# A minibinder against ribosomal RNA methyltransferase H

A proline, just past two phenylalanines on a loop, marks this site on ribosomal RNA large subunit methyltransferase H from Eubacteriales. Beside the loop lie helices bearing aromatic, aliphatic and charged side chains. All structures and binding effects here are computed, not measured.

Target sequence: MDIQILCVGKIKEEYFARAIAEYLRRLHRYANMKITEVADERAPETLSPAERAAVKKKEGARLHKFLRKDAVTIVLAVEGKSMTSEQFAETIRQYGLVGRSRLDFVIGGSLGLDPSILRQADLLLSFSRFTFPHQLMRLIALEQIYRAFRIINGEPYHK

Starting binder, 82 residues: SIAEKKEEIKKKLYEMFMSFSLKDLKNMYEFFKDPEDGKPIEILAIIVRLVAGDVSMEEFKTLGLYKDVVELLDKIIKEKSQ

Folding the sequences together gives this model.
Amino acid sequence: MDIQILCVGKIKEEYFARAIAEYLRRLHRYANMKITEVADERAPETLSPAERAAVKKKEGARLHKFLRKDAVTIVLAVEGKSMTSEQFAETIRQYGLVGRSRLDFVIGGSLGLDPSILRQADLLLSFSRFTFPHQLMRLIALEQIYRAFRIINGEPYHK
Amino acid sequence: SIAEKKEEIKKKLYEMFMSFSLKDLKNMYEFFKDPEDGKPIEILAIIVRLVAGDVSMEEFKTLGLYKDVVELLDKIIKEKSQ
């Protein structure tokens, strides 16, 4: 499996960076992992709906540059499908079985994702009805991916 | 002791939550305040491990941090709203 995590924004805190690095280390035996960050736009809370759409469009344009045409595009969004860890693992296993071994996970910025990115999704996935800080969303995504590989391989996850 | 570990974790959670925006804190509060089966506990375990390192799911459940985290988020939201 070749997995890209495509994110809007930078990791700012050392404890997030260390936790992410540890997940990447654990995942190395299952997949070729890459995290790609694109710049976020300033999004003060006073933005109009039109200004919010413009921010998402700019961030979306940056994300489009890194989406791979032959990858399964998995977009993380609150309006996406909710899955158990077992359902998610089975979904990943099925992609591998049908030869779709490149996965692009997309995580938006503070305002979410442009509709053009949502339309690219082969899978629109939700881990929560609510948004989390983008740094935490990356960690949640990595945890769920790691758990999926543990399930696929019949390996206990003792944590 | 469990009590000592719990207090150490709460201190670290306070520091981390203070770094988050008010919007993100409110979303987290709503998510944890009204728990659904499995999901809030699982995500809380991730957050605790972020600040405390390798903690088993059994050890995490013994710590009993769920109500403390809800109260801490509420406290910090009130502090940041003033």

Each mutant is made from the best design so far, and compared with it.

## The rim and the helical face

Binder Glu30 rests on target Phe130, and Arg49 lies against target Lys159, hydrogen-bonding to its backbone. What does p.Glu30Ala/p.Arg49Leu do to the predicted strength of the complex? Weakens it. Ala30 still reaches Phe130, but Leu49 finds no steady partner, perhaps because this chain end suits a long, polar side chain.

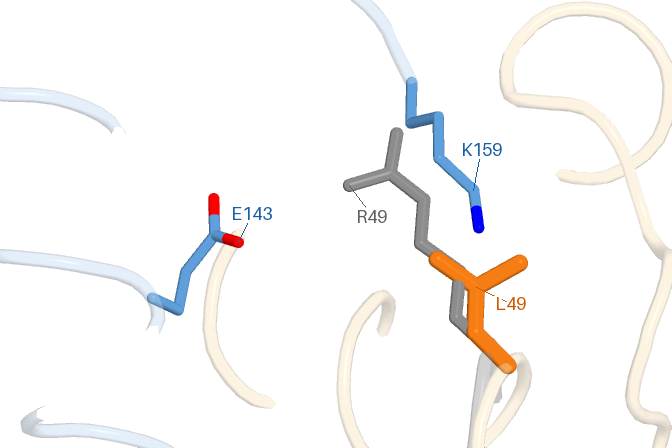
Binder p.Arg49Leu near target Glu143 and Lys159, with the old side chain gray, the new one orange and target residues blue. In every panel, a dashed line is a polar contact in that particular model; the text counts only contacts that most of the models share.

Binder Glu36 forms a salt bridge with target Arg129, while Asp54 grazes target Lys159. Does p.Glu36Ser/p.Asp54Glu weaken the modelled interaction? No, it is essentially unaffected. Neither replacement holds a contact, so this salt bridge appears dispensable.

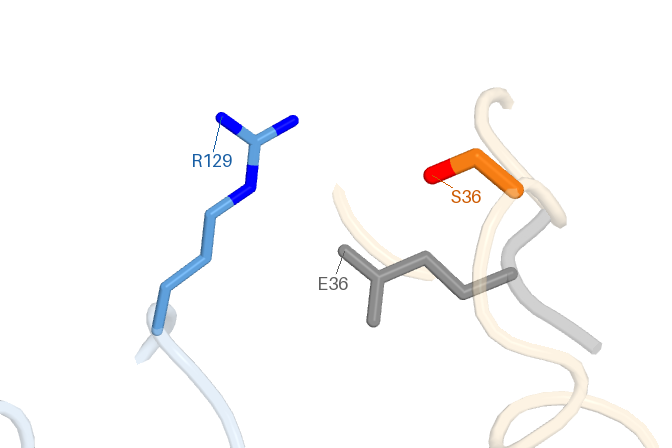
Binder p.Glu36Ser beside target Arg129.

Binder Met16 leans on target Tyr15, and Asn27 hydrogen-bonds to target Thr131. Tighter or looser predicted binding after p.Met16Phe/p.Asn27Glu? Looser. The new ring meets target Tyr15 and Phe16, but Glu27 hardly reaches Thr131, and binder Met28 leaves target Pro133. Poorer seating against the loop may outweigh the aromatic contact.

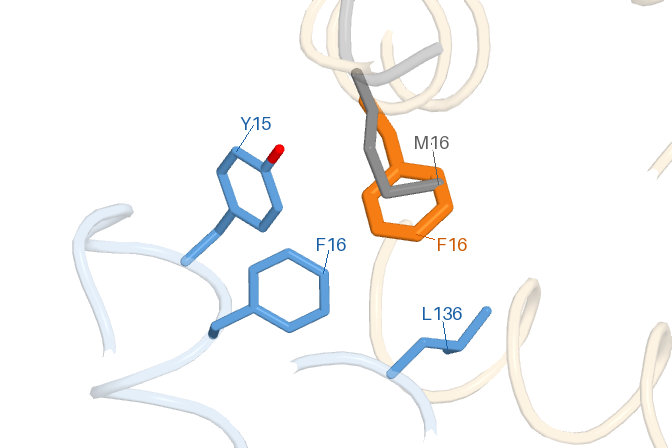
Binder p.Met16Phe with target Tyr15, Phe16 and Leu136.

Consider p.Lys39Leu/p.Ile46Gln, where the lysine brushes target Met83 and Phe127 and the isoleucine sits on target Ile140 and Glu143. Does it raise, lower or preserve predicted binding? Lowers it. Leu39 stays peripheral, Gln46 loses Ile140, and binder Leu50 slips off target Tyr15 and Phe16. A polar amide probably covers this greasy surface poorly.

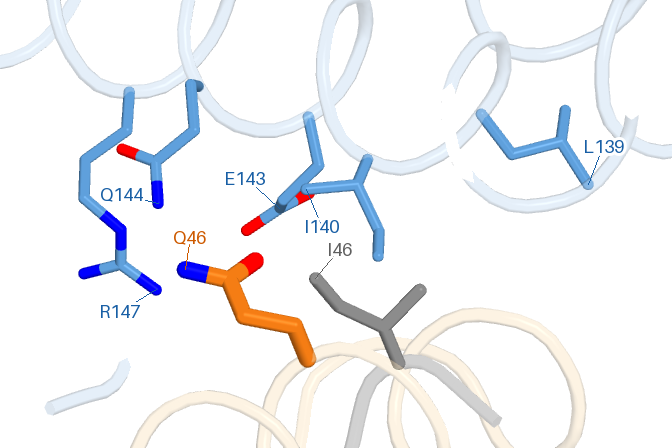
Binder p.Ile46Gln with target Leu139, Ile140, Glu143, Gln144 and Arg147.

Binder Ser19 skims target Glu13 and Tyr15, while Leu50 contacts target Tyr15, Phe16 and Leu139. Is predicted binding worse or better with p.Ser19Asn/p.Leu50Ile? Much better. Asn19 hydrogen-bonds to Glu13 and Tyr15, and Ile50 adds target Ala19 to the leucine's partners. Longer polar reach and snugger packing could both contribute, even as binder Arg49 loses its hydrogen bond. This mutant becomes the best design so far.

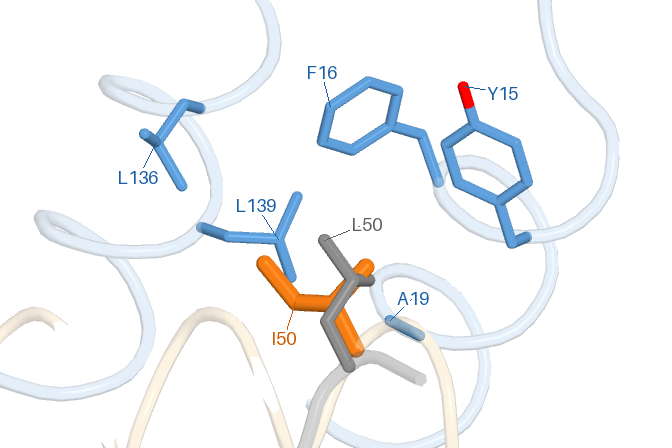
Binder p.Leu50Ile among target Tyr15, Phe16, Ala19, Leu136 and Leu139.

## The proline loop and its neighbors

Binder Met16 now touches target Tyr15 and Phe16, and Phe31 lies on target Phe130 and Phe132. What does p.Met16Phe/p.Phe31Tyr do to the complex's predicted strength? Weakens it greatly. Both positions keep their partners, but the binder shifts, losing hydrogen bonds to target Tyr15 and Thr131. Neither mutation can be singled out as the cause.

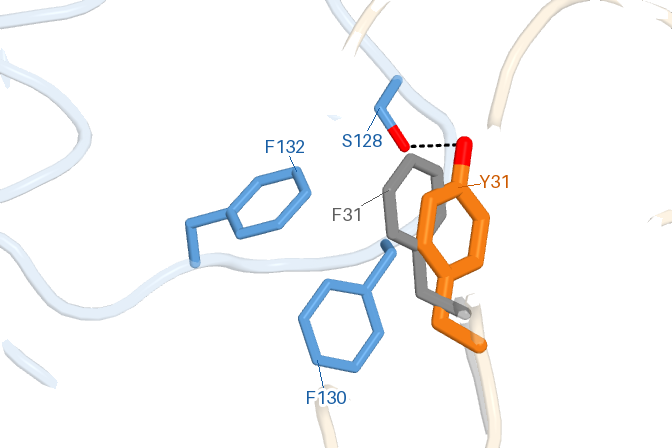
Binder p.Phe31Tyr against target Ser128, Phe130 and Phe132.

Binder Asn27 still hydrogen-bonds to target Thr131, while Pro40 has no steady partner. Does p.Asn27Lys/p.Pro40Glu weaken the modelled interaction? Yes, severely. Glu40 gains a salt bridge to target Arg129, but Lys27 only grazes the loop and binder Met28 again leaves target Pro133. Long, charged residues may fit position 27 badly, though removing proline could also disturb helix 3.

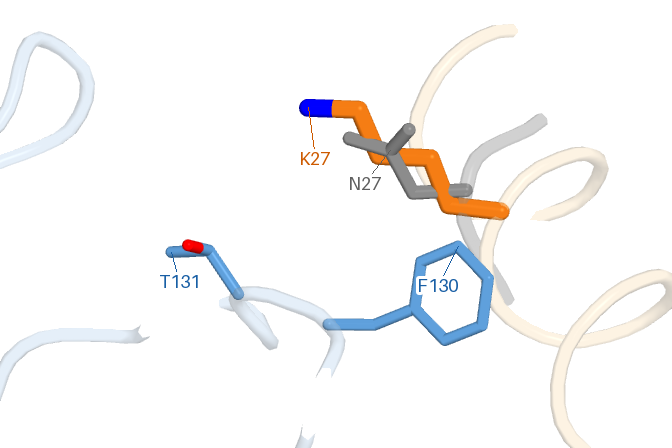
Binder p.Asn27Lys near target Phe130 and Thr131.

Binder Phe31 covers target Phe130 and Phe132, and Ile46 covers target Ile140 and Glu143. Tighter or looser predicted binding after p.Phe31Tyr/p.Ile46Val? Neither, really. Tyr31 keeps both rings and adds target Ser128, while Val46 trades Ile140 for target Leu139. Tyrosine can evidently be accommodated, and valine retains isoleucine's branching near the backbone. Neither mutation is kept.

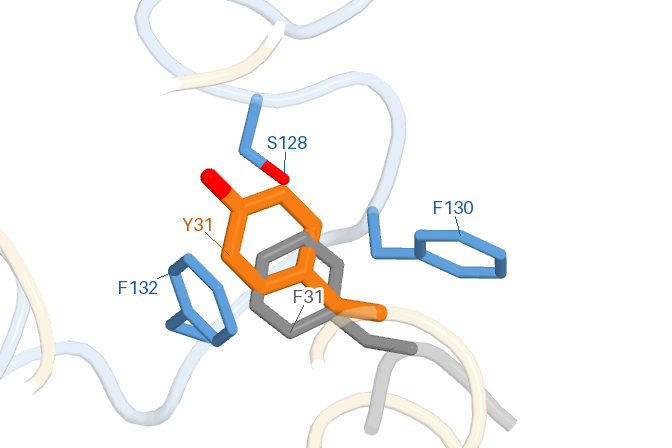
Binder p.Phe31Tyr with target Ser128, Phe130 and Phe132.

Consider p.Phe20Tyr/p.Glu42Val, which replaces a ring touching target Phe16 and Pro133 and an acid paired with target Arg147. Does it raise, lower or preserve predicted binding? Lowers it sharply. The binder has no reliable modelled placement, so new contacts cannot be read. A hydroxyl in nonpolar surroundings and a forfeited salt bridge are both plausible costs.

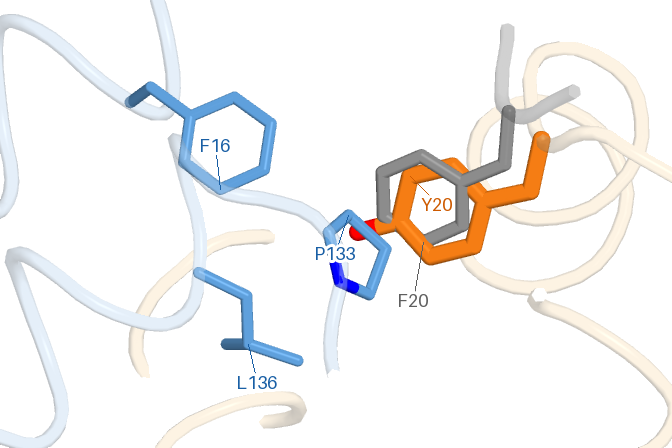
Binder p.Phe20Tyr with target Phe16, Pro133 and Leu136.

Binder Asp24 sits against target Pro133, and Gly53 makes no lasting contact. Is predicted binding worse or better with p.Asp24Trp/p.Gly53Thr? Much worse. Trp24 still meets the proline and the Thr53 backbone hydrogen-bonds to target Arg26, but binder Met16 and Asn19 lose contacts. The indole may crowd the loop, or threonine may strain a turn suited to glycine.

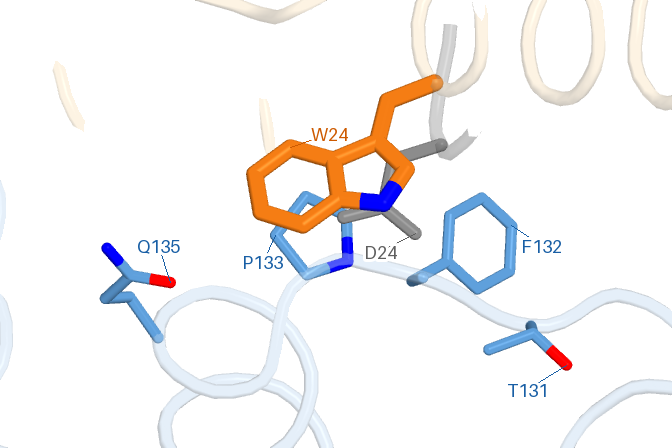
Binder p.Asp24Trp beside target Thr131, Phe132, Pro133 and Gln135.

## The aromatic patch and the loop edge

Binder Met16 contacts target Tyr15 and Phe16, whereas Ile41 has no steady partner. What does p.Met16Phe/p.Ile41Glu do to the complex's predicted strength? Strengthens it. The binder shifts, and its Phe16 and Phe20 both reach target Leu136. Broader nonpolar packing may offset lost hydrogen bonds to target Tyr15 and Thr131. Yet Glu41 stays clear of the target, and the same phenylalanine appeared in weaker mutants, so its benefit is uncertain. Both mutations enter the best design so far.

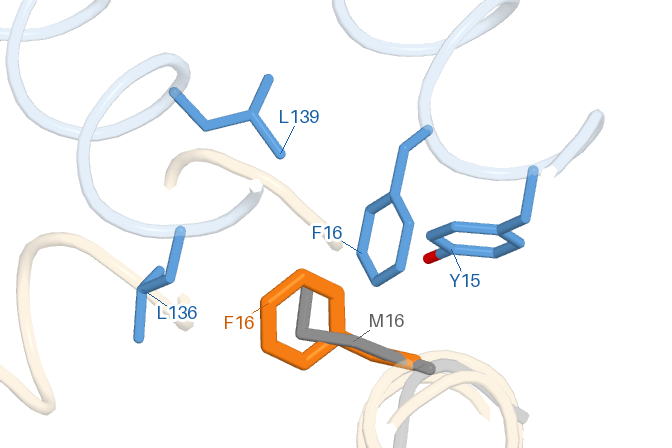
Binder p.Met16Phe with target Tyr15, Phe16, Leu136 and Leu139, the old binder overlaid on the new pose.

Binder Glu15 brushes target Tyr15, and Asp37 forms a salt bridge with target Arg129. Does p.Glu15Lys/p.Asp37Glu weaken the modelled interaction? Yes, it does. Glu37 preserves the bridge and Lys15 loses only a glancing touch, so the contacts leave the decline unexplained.

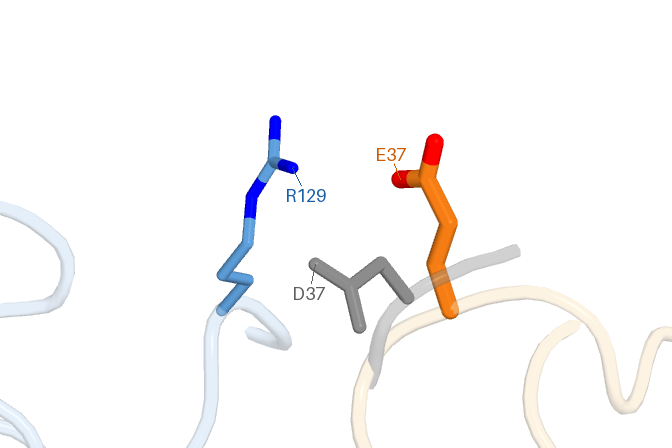
Binder p.Asp37Glu beside target Arg129.

Binder Phe16 spans target Tyr15, Phe16 and Leu136, while Ile46 meets target Ile140 and Glu143. Tighter or looser predicted binding after p.Phe16Leu/p.Ile46Thr? About the same. Leu16 gives up Leu136, but Thr46 keeps both partners and hydrogen-bonds to target Gln144. Threonine's branched shape probably lets it stand in for isoleucine. The mutant is not carried forward.

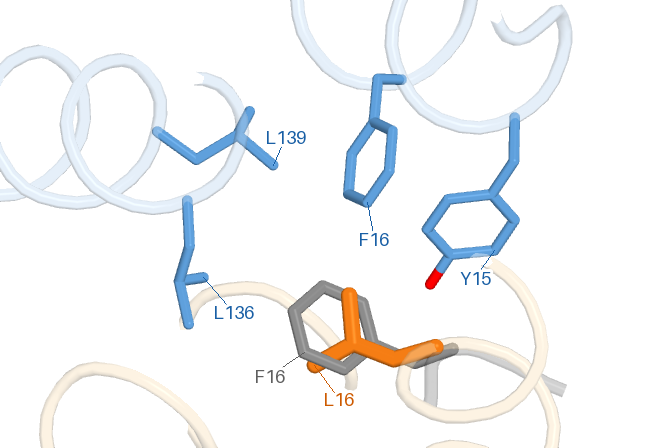
Binder p.Phe16Leu with target Tyr15, Phe16, Leu136 and Leu139.

Consider p.Asp24Ser/p.Lys39Leu, where the aspartate rests on target Pro133 and the lysine now hydrogen-bonds to target Ser82. Does it raise, lower or preserve predicted binding? Lowers it substantially. Ser24 scarcely reaches the proline, Leu39 cannot replace the hydrogen bond, and binder Gly38 loses its backbone bond to target Ser128. The grip on the loop seems to loosen at both ends.

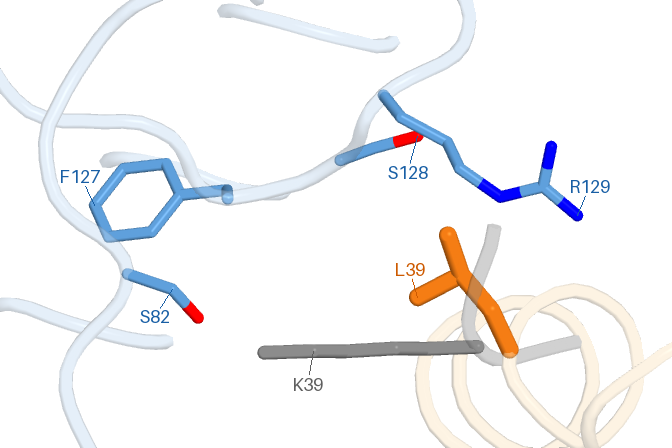
Binder p.Lys39Leu near target Ser82, Phe127, Ser128 and Arg129.

## The face under binder helix 3

Binder Glu15 skims target Tyr15, and Ile46 lies on target Ile140 and Glu143. Is predicted binding worse or better with p.Glu15Pro/p.Ile46Leu? Far worse. The binder shifts, Leu46 meets target Tyr23 instead, and binder Asn19 leaves the aromatic patch. Pro15 has no steady contact and may distort helix 1, so leucine's different branching is only one suspect.

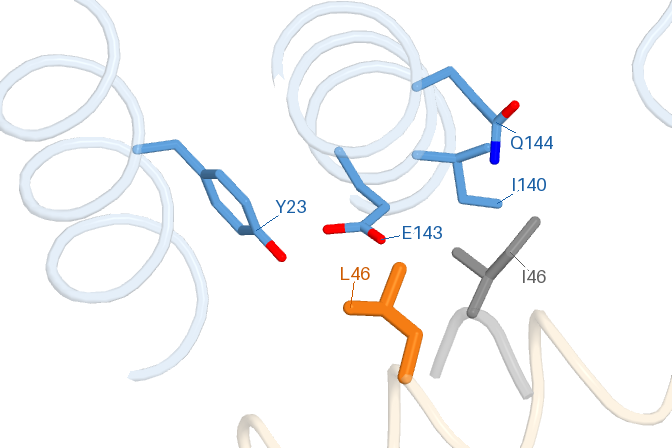
Binder p.Ile46Leu with target Tyr23, Ile140, Glu143 and Gln144.

Binder Ile43 touches target Ser128 and Phe132, and Ile50 touches target Tyr23 and Leu139. What does p.Ile43Leu/p.Ile50Phe do to the complex's predicted strength? Weakens it markedly. In a shifted pose, Leu43 merely brushes target Ile140, Phe50 exchanges Tyr23 for target Ala19, and binder Phe20 loses target Leu136. The altered shapes probably keep helix 3 from seating as before.

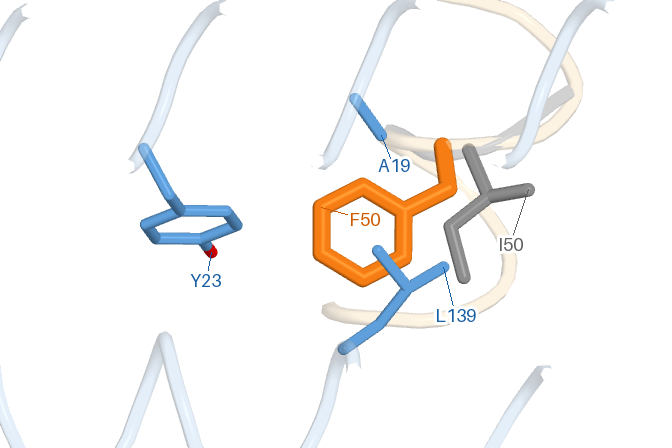
Binder p.Ile50Phe with target Ala19, Tyr23 and Leu139, the old binder overlaid on the new pose.

## What the target asks of a binder

The best design overall carries p.Met16Phe/p.Ser19Asn/p.Ile41Glu/p.Leu50Ile. It has a confidently modelled interface and is predicted to bind far better than the starting binder.

Final sequence: SIAEKKEEIKKKLYEFFMNFSLKDLKNMYEFFKDPEDGKPEEILAIIVRIVAGDVSMEEFKTLGLYKDVVELLDKIIKEKSQ

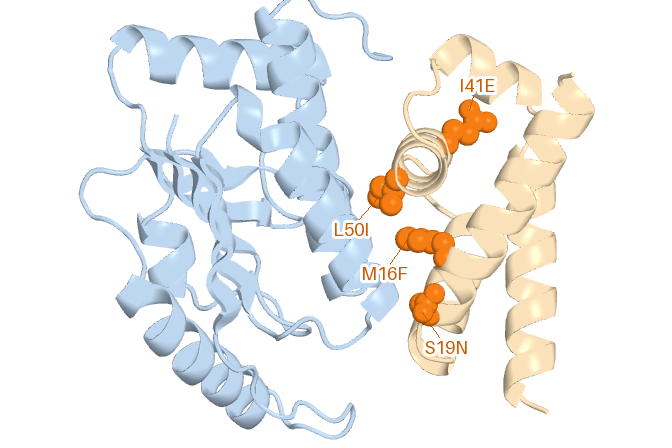
The final complex, target pale blue and binder pale orange, with side chains that differ from the start as orange spheres.

The predictions favor a nonpolar core. Binder Phe16 and Phe20 cover the patch around target Phe16 and Leu136, with Asn19 alongside, though leucine can serve at 16. Binder Asp24 and Met28 meet target Pro133, and an aromatic ring at 31 covers target Phe130 and Phe132. On helix 3, isoleucines at 43, 46, 47 and 50 follow the surface from target Phe132 to Tyr23, and position 46 also tolerates the similarly branched valine and threonine.

At the edges, the models favor binder Asn27, Lys39 and Arg49, while extra salt bridges alone promise little. They argue against long charged residues at 27, tryptophan or serine at 24, leucine at 39, 43, 46 or 49, and glutamine at 46. Tyrosine at 20, phenylalanine at 50 and proline within helix 1 also look risky. Because every mutant pairs two changes, each preference remains an inference.